An acidic protein surface poses a chemical problem: its carboxylates are well solvated, and a binder that covers them must make up for the water it displaces. The site considered here, on a bacterial DNA starvation/stationary phase protection protein, spreads aspartates and glutamates across helices, with basic and nonpolar side chains among them.

Target sequence: MKANIGIGEKQRDSLGTILNALLADEFVIYVKTRRFHWNVVGPDFGELHKFFESQYEALDEIVDEVAERARALDAISAGSLQEFLKLTRLKEQAGKNHDAGGMLAALLADHETVIRSLRKDLETAAKLGDAGTNDFLTGLMEQHEKMAWMLRSYLR

Starting antibody Fv: VH: QVQLVESGGGSVQPGRSLRLSCEASGFTFSDYDMHWVRQPPGKGLEWVSSIKSDSSRTAYADSVKGRFTISRDNARNSLYLQMNSLRLEDTAFYYCAKAAAGYGSIFYALDYWGQGTLVTVSS VL: QSVLTQPPSASGTPGQRVTISCSGSSSDVNLNRAYWYQQLPGTAPKLLIYRASNRASGVPDRFSGSRSGTSASLAISGLRSEDEADYYCAANEILSPRAVVFGTGTKVTVL

Computed backbone of the complex, before any changes:
């Protein structure tokens, strides 16, 4: 049956669109972070190898939470690589080799893009009358801000 | 009204096992993450473990990893903590606690707590 | 090592204001969303403050939370004898947010 949670179907569809675009971005960052974990080289290999692992483990949980938020609103969660590539606002650099600094910079740019999207979308959730999704997106924005700070600290 | 009632505490010798239970009522148990938190008598709070609403993810404090196992039975509204290889330092009140936010949230404050059950490990 | 440090004690007379600090590594824990618990003698902890500054339901407005730089604070204004309790801050780990870190605890005494 359709959800009866005090938010109309049109509003839930709008929120589902926001969450599925976010999910696509989160999955792209997740895959890119795994790729950099596999491929990082240089004098900081040991530290960065573990750092990228901790980052993609956090992103794995974020992916799950975003998908489940969409389902809680009775929106269908995207779940294929084709859907993610269509929905994402991020760009992949398929086949391009980065040095460690390039890897960190690429991830930082992606996190910053997601932060800007979250800042806009949490306001949209508030305007649609969904305080729960507004709070959810705000929490993710703060988490991404912290992750971006950690990435930026390696580059400075 | 949210209620959490712990049971299964007691006195045991080092190296032995206990299983704690927490019976939940007054909320939709299967929508919420659950936690165990312990407090040695006269000392501060120490987080022990958590489990996601659908059991798909667990987390443990380093002090109990490999010895304690958290689980839940959503059909029975029950949370469990299997404590193996108990040590003197595991002596504490053990609290069952409910995460404040529901399904699909990363807000993890513990808004309701049980009364605690005492585990004493002594020889 | 302790990740969230609080003063071990604080005291005041009735009507005074008491402030409790909570500090730790901002790279490890999310102090921007810290929570505070009150534990009256012989009872389970009770949530007072969540997301740094929001009062839980039923908590009097003389309890307030705030952030200052990379630390969190709990203030009790208009101190009353029933406020004599242990107080704990808590926060989630940044990269493992299902893990909770509790502060070392502060015993508040009303003189």
């Amino acid at each position: 049956m359709k959800a009866n949670i005090g938010i109309g179907e049109k509003q839930r569809d709008s929120l589902g669109t926001i969450l599925n675009a976010l999910l696509a971005d989160e999955f792209v960052i997740y895959v890119k972070t795994r790729r950099f974990h596999w491929n990082v080289v240089g004098p900081d290999f040991g530290e960065l190898h573990k750092f990228f692992e901790s980052q993609y483990e956090a992103l794995d949980e974020i992916v799950d939470e975003v998908a489940e938020r969409a389902r809680a609103l009775d929106a269908i969660s995207a779940g294929s690589l084709q859907e993610f590539l269509k929905l994402t606002r991020l760009k992949e650099q398929a086949g391009k080799n980065h040095d460690a600094g390039g890897m960190l910079a690429a991830l930082l740019a992606d996190h910053e893009t997601v932060i800007r999207s979250l800042r806009k979308d949490l306001e949209t959730a508030a305007k649609l009358g969904d305080a729960g999704t507004n709070d959810f997106l705000t929490g993710l924005m703060e988490q991404h801000e912290k992750m971006a700070w950690m990435l930026r600290s390696y580059l400075r | 009204q949210v209620q959490l009632v712990e049971s299964g505490g007691g006195s045991v010798q080092p190296g032995r096992s206990l299983r704690l239970s927490c019976e939940a009522s007054g909320f939709t148990f299967s929508d919420y993450d659950m936690h165990w938190v312990r407090q040695p008598p006269g000392k501060g709070l120490e987080w022990v473990s958590s489990i996601k609403s659908d059991s798909s993810r667990t987390a443990y404090a380093d002090s109990v990893k490999g010895r304690f196992t958290i689980s839940r039975d959503n059909a029975r509204n029950s949370l469990y903590l299997q404590m193996n290889s108990l040590r003197l330092e595991d002596t504490a009140f053990y609290y069952c606690a409910k995460a404040a936010a529901g399904y699909g949230s990363i807000f993890y404050a513990l808004d309701y707590w049980g009364q605690g059950t005492l585990v004493t490990v002594s020889s | 090592q302790s990740v969230l440090t609080q003063p071990p004690s604080a005291s005041g007379t009735p009507g005074q204001r008491v402030t409790i600090s909570c500090s730790g590594s901002s790279s490890d824990v999310n102090l921007n969303r810290a929570y505070w618990y009150q534990q009256l003698p012989g009872t389970a902890p009770k949530l007072l403050i969540y997301r740094a500054s929001n009062r839980a339901s039923g908590v009097p407005d003389r309890f307030s939370g705030s952030r200052s730089g990379t630390s969190a604070s709990l203030a009790i204004s208009g101190l009353r004898s029933e406020d004599e309790a242990d107080y704990y801050c808590a926060a989630n780990e940044i990269l493992s947010p299902r893990a909770v870190v509790f502060g070392t605890g502060t015993k508040v005494t009303v003189l």

All structures and binding effects described here are computed, and none has been measured. Binder residues carry the prefix H: for the heavy chain or L: for the light chain, and target residues have no prefix. Numbering is sequential along each chain. The template is the best design so far, against which each new design is judged.

## Design 1: H:Gly104Leu

H:Gly104Leu, in CDR-H3, gives a far poorer predicted binder than the starting template. The glycine only grazes Glu65, Arg69 and Phe136, and the leucine variant cannot be placed reliably on the target. The loop may lack room for a side chain here, or need a backbone shape that favors glycine.

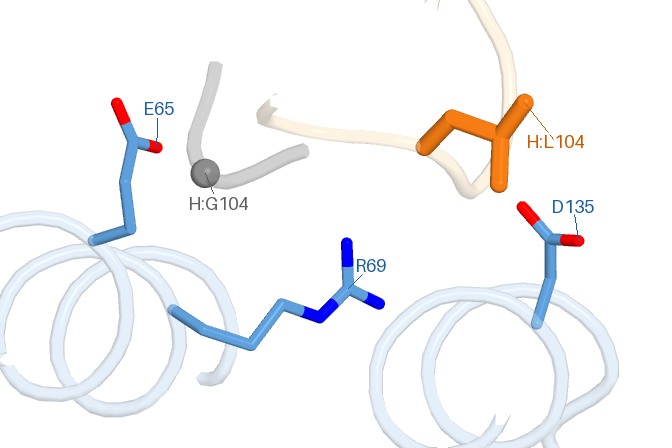
H:Gly104Leu is laid onto the earlier pose, with the old residue gray, the new one orange, and target residues Glu65, Arg69 and Asp135 blue. The close-ups each come from a single predicted structure, whose polar contacts are dashed; the discussion ignores those that don't recur across predictions.

## Design 2: H:Ala100Ser

H:Ala100Ser comes out ahead in the prediction and is carried forward. Neither residue at this CDR-H3 position keeps a contact with the target. Elsewhere, H:Phe107 gains packing against Phe136, and L:Ser27 and L:Asn30 gain hydrogen bonds to Lys146 and Glu142 respectively, while L:Leu95 leaves Ser54. The hydroxyl may act indirectly, by adjusting how the loop sits.

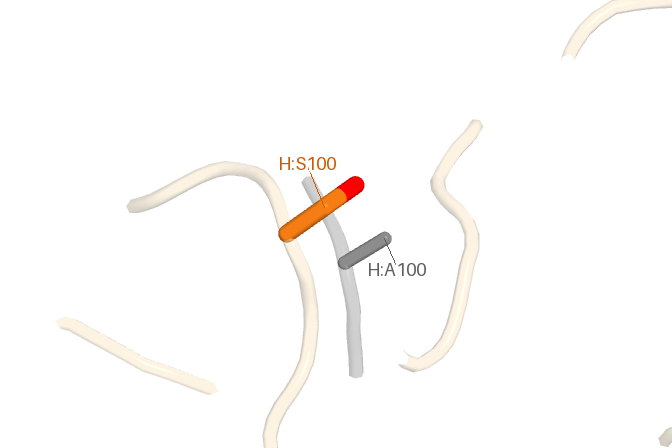
H:Ala100Ser is shown with no target residue near enough to draw.

## Design 3: H:Ser105Gly

H:Ser105Gly, also in CDR-H3, scores below the template. The serine's hydrogen bond to Arg69 gives way to a backbone bond to Glu65, and H:Tyr103 and H:Phe107 lose their packing against Glu68 and Phe136 respectively. A second consecutive glycine may leave the loop too flexible.

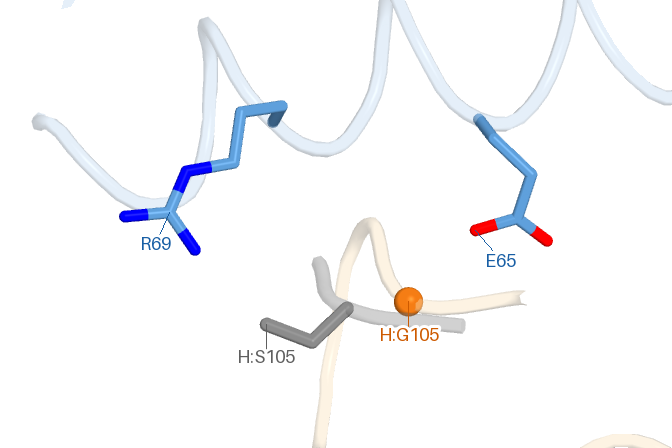
H:Ser105Gly appears beside Glu65 and Arg69.

## Design 4: L:Leu95Tyr

With L:Leu95Tyr in CDR-L3, the design is predicted to bind far worse. Leucine rests against Lys146 and Met147, whereas tyrosine keeps Met147 but trades Lys146 for Gln55. The long, rigid ring probably fits this patch less well than a branched aliphatic group.

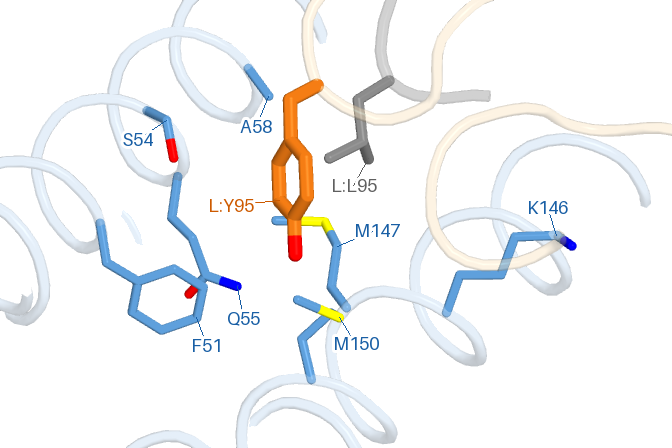
L:Leu95Tyr is shown among target residues including Gln55, Lys146 and Met147.

## Design 5: H:Phe107Tyr

H:Phe107Tyr is expected to hurt greatly. This CDR-H3 phenylalanine lies against Phe136, Gly139, Leu140 and Gln143. Tyrosine hydrogen-bonds to the backbone of Gly139 but retains packing with that residue alone. Satisfying the hydroxyl seems to draw the ring off a largely nonpolar surface, a loss that the new bond does not repay.

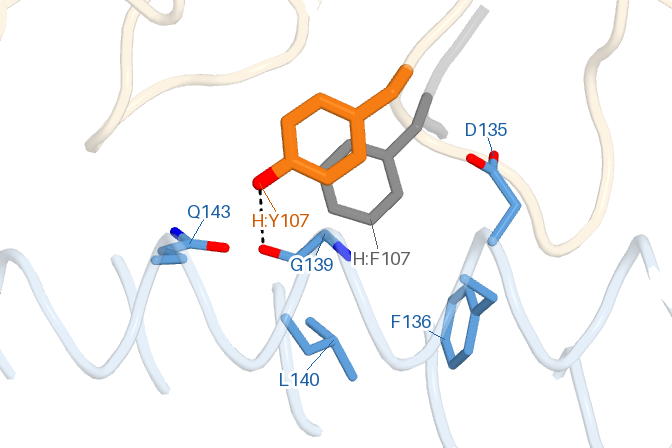
H:Phe107Tyr is drawn with Phe136, Gly139, Leu140 and Gln143.

## Design 6: L:Arg51Gly

L:Arg51Gly, in CDR-L2, comes out far behind in the prediction. The arginine lies against Asp135 and forms a salt bridge with it; with glycine, no dependable binding geometry emerges. This charge pair is probably an anchor, although glycine could also loosen the loop.

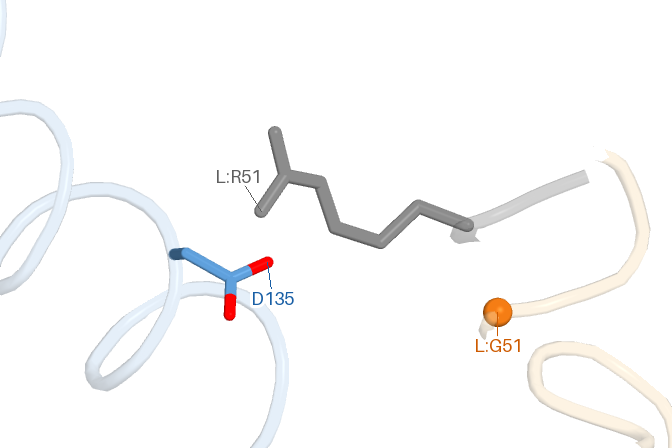
L:Arg51Gly is shown next to Asp135.

## Design 7: L:Ile94Arg and L:Pro97Lys

Together, the CDR-L3 edits L:Ile94Arg and L:Pro97Lys score far below the template. The isoleucine packs against Gln143 and Lys146 and bonds to Gln143 through its backbone, while the proline brushes Glu61 and Gln143. The variant's placement is too uncertain to assign contacts. Repulsion from Lys146 or loss of proline's rigidity could be responsible, but the two edits cannot be separated.

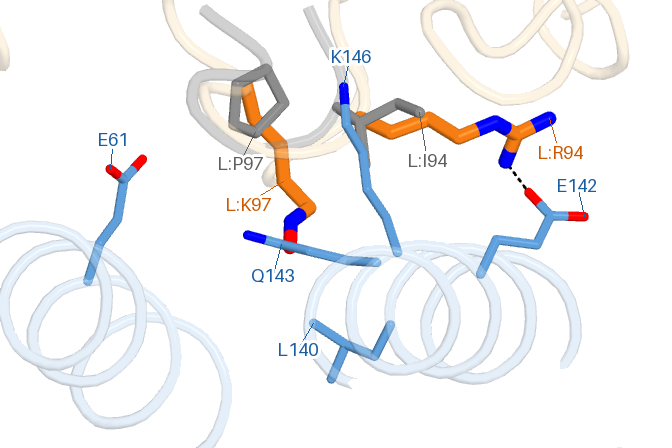
L:Ile94Arg and L:Pro97Lys appear with target residues including Glu61, Gln143 and Lys146.

## Design 8: L:Val29Pro

L:Val29Pro yields a better predicted binder, which becomes the template. This CDR-L1 position has no lasting target contact before or after. Nearby, L:Ser27 adds a hydrogen bond to Lys146, and H:Ile106 shifts from Glu65 onto Phe136 and Leu140, although H:Lys52 loses its bridge to Glu65 and H:Phe107 leaves Phe136. Proline restricts the backbone and may hold CDR-L1 in a useful shape.

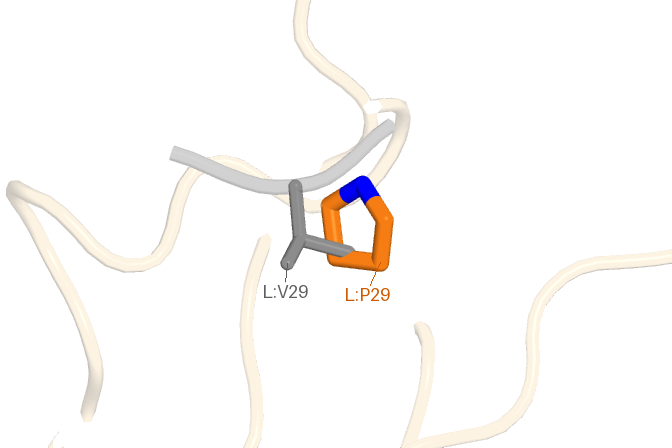
L:Val29Pro is shown with no target residue within drawing range.

## Design 9: H:Lys52Asn

H:Lys52Asn, in CDR-H2, is expected to hurt. Lysine forms salt bridges with Asp64 and Glu68, while the shorter, neutral asparagine finds no steady partner. The backbone bond from H:Gly104 to Arg69 also disappears. This acidic cluster appears to reward both reach and positive charge.

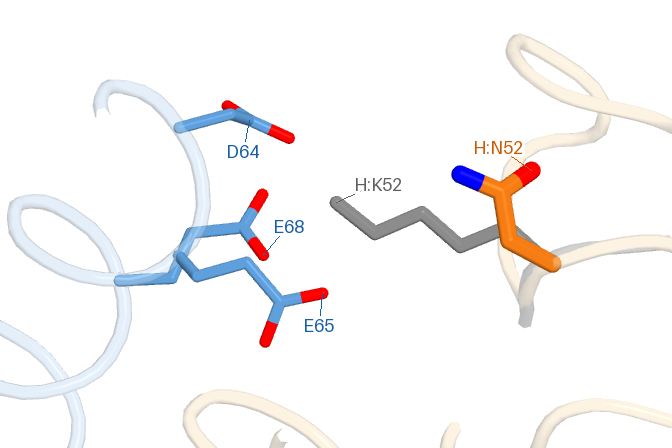
H:Lys52Asn is drawn with Asp64, Glu65 and Glu68.

## Design 10: H:Tyr103Ile and L:Ala99Arg

The design combining H:Tyr103Ile in CDR-H3 with L:Ala99Arg in CDR-L3 scores above the template, and both edits are kept. Tyrosine packs against Glu68 and Ala72, which isoleucine merely skims, and neither residue at L:99 engages the target steadily. The contacts do not explain the gain. Added positive charge might attract the acidic surface from a distance, but neither edit can be credited alone.

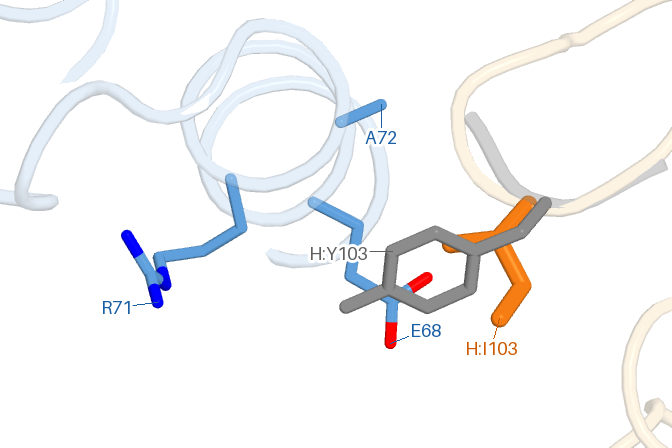
H:Tyr103Ile appears beside Glu68, Arg71 and Ala72.

## Design 11: H:Ser105Ala

H:Ser105Ala comes out about level in the prediction, so the template keeps serine. By now the serine no longer bonds to Arg69, and like alanine it only brushes Glu65 and Phe136. The hydroxyl looks dispensable in this template, consistent with flexibility being the earlier problem with glycine.

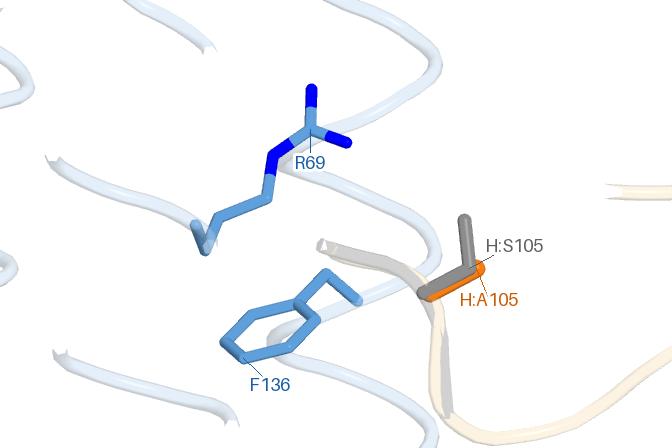
H:Ser105Ala is shown with Arg69 and Phe136.

## Design 12: L:Glu93Asp

L:Glu93Asp leaves predicted binding essentially unchanged and is not adopted. Neither acid at this CDR-L3 position holds a target contact, so shortening the side chain while preserving its charge presumably disturbs little.

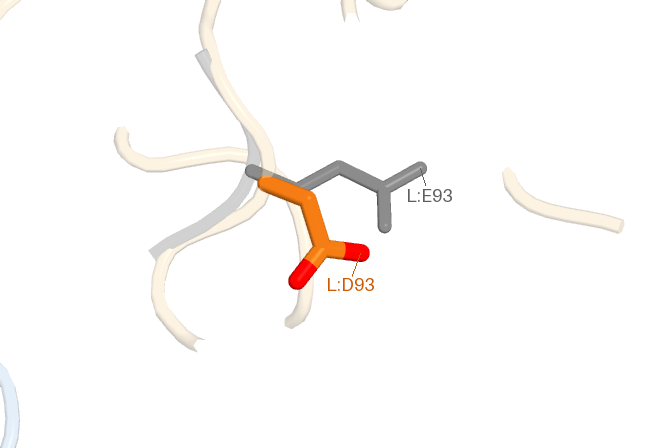
L:Glu93Asp is drawn without target residues, as none lies close enough.

## Design 13: L:Asn30Arg and L:Arg51Pro

Pairing L:Asn30Arg in CDR-L1 with L:Arg51Pro in CDR-L2 makes a much poorer predicted binder. The asparagine's hydrogen bond to Glu142 and the original arginine's salt bridge to Asp135 vanish without replacement, and L:Ser27 releases Lys146. Design 6 suggests that losing L:Arg51 could suffice, though either edit may contribute.

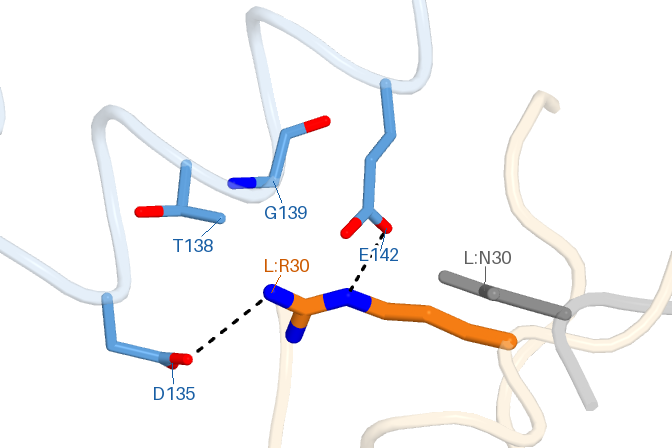
L:Asn30Arg appears with Asp135, Thr138, Gly139 and Glu142.

## Design 14: L:Arg33Tyr

With L:Arg33Tyr in CDR-L1, the design is predicted to bind worse. Arginine bridges both Asp135 and Glu142, whereas tyrosine simply leans on Glu142, and the H:Gly104 bond to Arg69 is lost. Covering a carboxylate with a neutral ring is probably a poor substitute for pairing its charge.

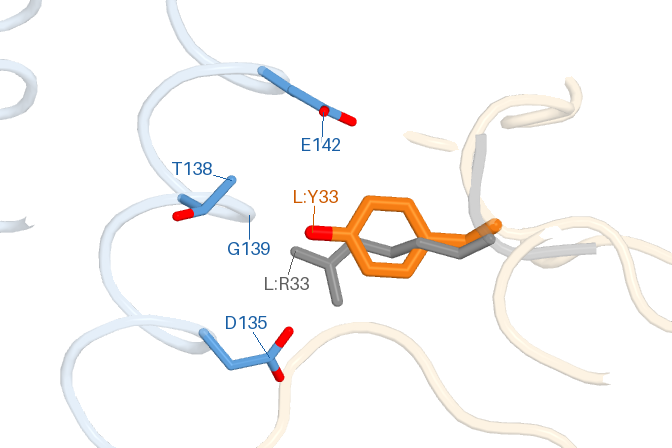
L:Arg33Tyr is shown with Asp135, Thr138, Gly139 and Glu142.

## Design 15: L:Asn32Arg and L:Leu95Asn

L:Asn32Arg in CDR-L1 and L:Leu95Asn in CDR-L3 together come out behind in the prediction. Where L:Asn32 hardly reaches Glu142, arginine packs against it and forms a salt bridge with Glu145. At L:95, however, asparagine gives up Gln143, Lys146 and Met147 for Ala58. The lost leucine packing may outweigh the new bridge, but neither edit is tested alone.

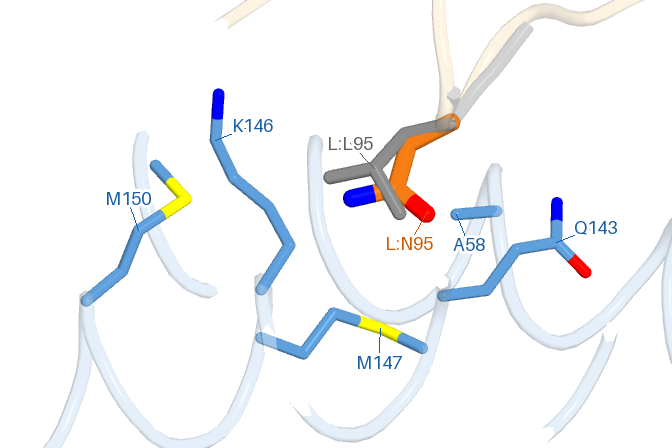
L:Leu95Asn is drawn with Ala58, Gln143, Lys146, Met147 and Met150.

## Design 16: H:Arg57Ser and L:Asn30Ser

H:Arg57Ser in CDR-H2, combined with L:Asn30Ser, scores far below the template. The arginine bridges Asp60 and Asp64, bonds to the Asp60 backbone, and lies along Asp60 and Glu61; serine only grazes Glu61. Because L:Ser30 preserves the hydrogen bond to Glu142, the missing arginine is the likelier cause. Gains elsewhere, including a bridge from H:Lys52 to Glu65, do not compensate.

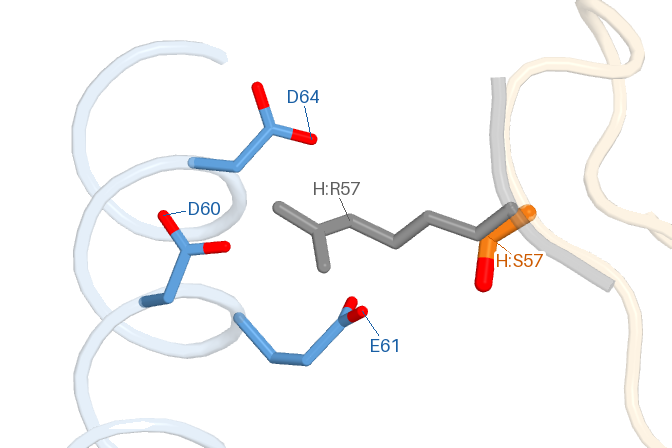
H:Arg57Ser appears beside Asp60, Glu61 and Asp64.

## Design 17: H:Ile103Ser

H:Ile103Ser scores about the same as the template, which stays in place. Both side chains make only glancing contact with Glu68 and Ala72, and H:Ile106 picks up packing against Gly139. That such different residues perform alike suggests that the isoleucine contributes little directly.

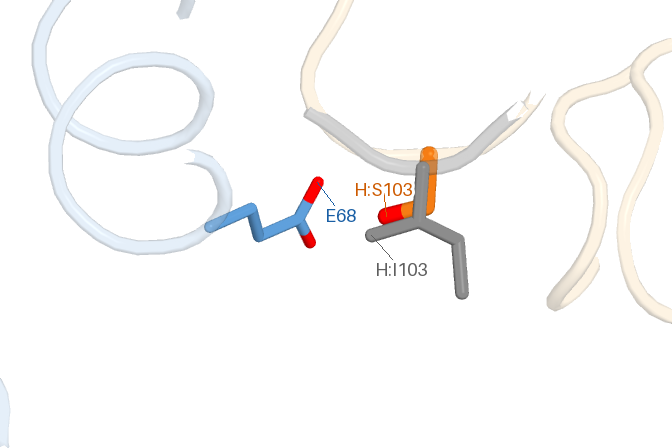
H:Ile103Ser is shown next to Glu68.

## What the predictions favor

The best overall is design 10, a far better predicted binder than the starting Fv, with a confidently modelled interface. It carries H:Ala100Ser, H:Tyr103Ile, L:Val29Pro and L:Ala99Arg.

Final sequence: VH: QVQLVESGGGSVQPGRSLRLSCEASGFTFSDYDMHWVRQPPGKGLEWVSSIKSDSSRTAYADSVKGRFTISRDNARNSLYLQMNSLRLEDTAFYYCAKASAGIGSIFYALDYWGQGTLVTVSS VL: QSVLTQPPSASGTPGQRVTISCSGSSSDPNLNRAYWYQQLPGTAPKLLIYRASNRASGVPDRFSGSRSGTSASLAISGLRSEDEADYYCAANEILSPRRVVFGTGTKVTVL

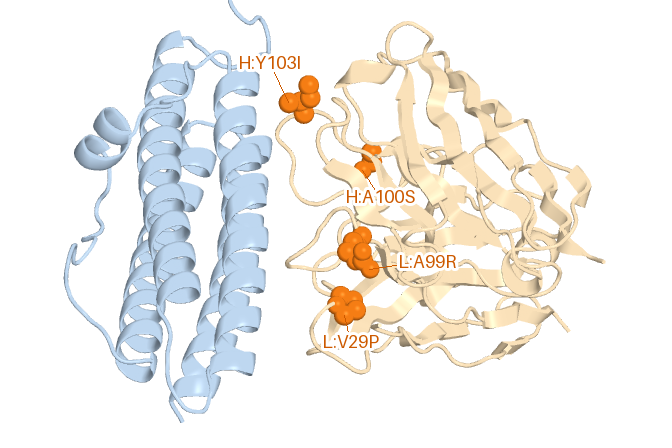
The whole final complex shows the target in pale blue and the binder in pale orange, with side chains that differ from the start as orange spheres.

The predictions favor long, basic side chains placed opposite the target's acids. H:Lys52 and H:Arg57 cover Asp60, Asp64 and Glu68, while L:Arg33 and L:Arg51 cover Asp135 and Glu142. Every design that removes one of them falls behind. L:Arg98 pairs with Glu61 and Glu65, although no edit tests it.

Alongside these charges, the predictions favor closely fitting hydrophobic residues: H:Phe107 against Gly139 and Gln143, L:Ile94 and L:Leu95 along the patch formed by Gln143, Lys146 and Met147, and probably the untested H:Ile106 on Phe136 and Leu140. CDR-L1 adds polar contacts to Glu142 and Lys146.

Edits to avoid include tyrosine at H:107 or L:95, bulk at H:104, glycine at H:105, and new positive charge that comes at the expense of established contacts. The predicted gains come from residues that end up touching the target little or not at all, so the favored approach is to preserve the salt bridges and nonpolar packing while adjusting the loops that present them.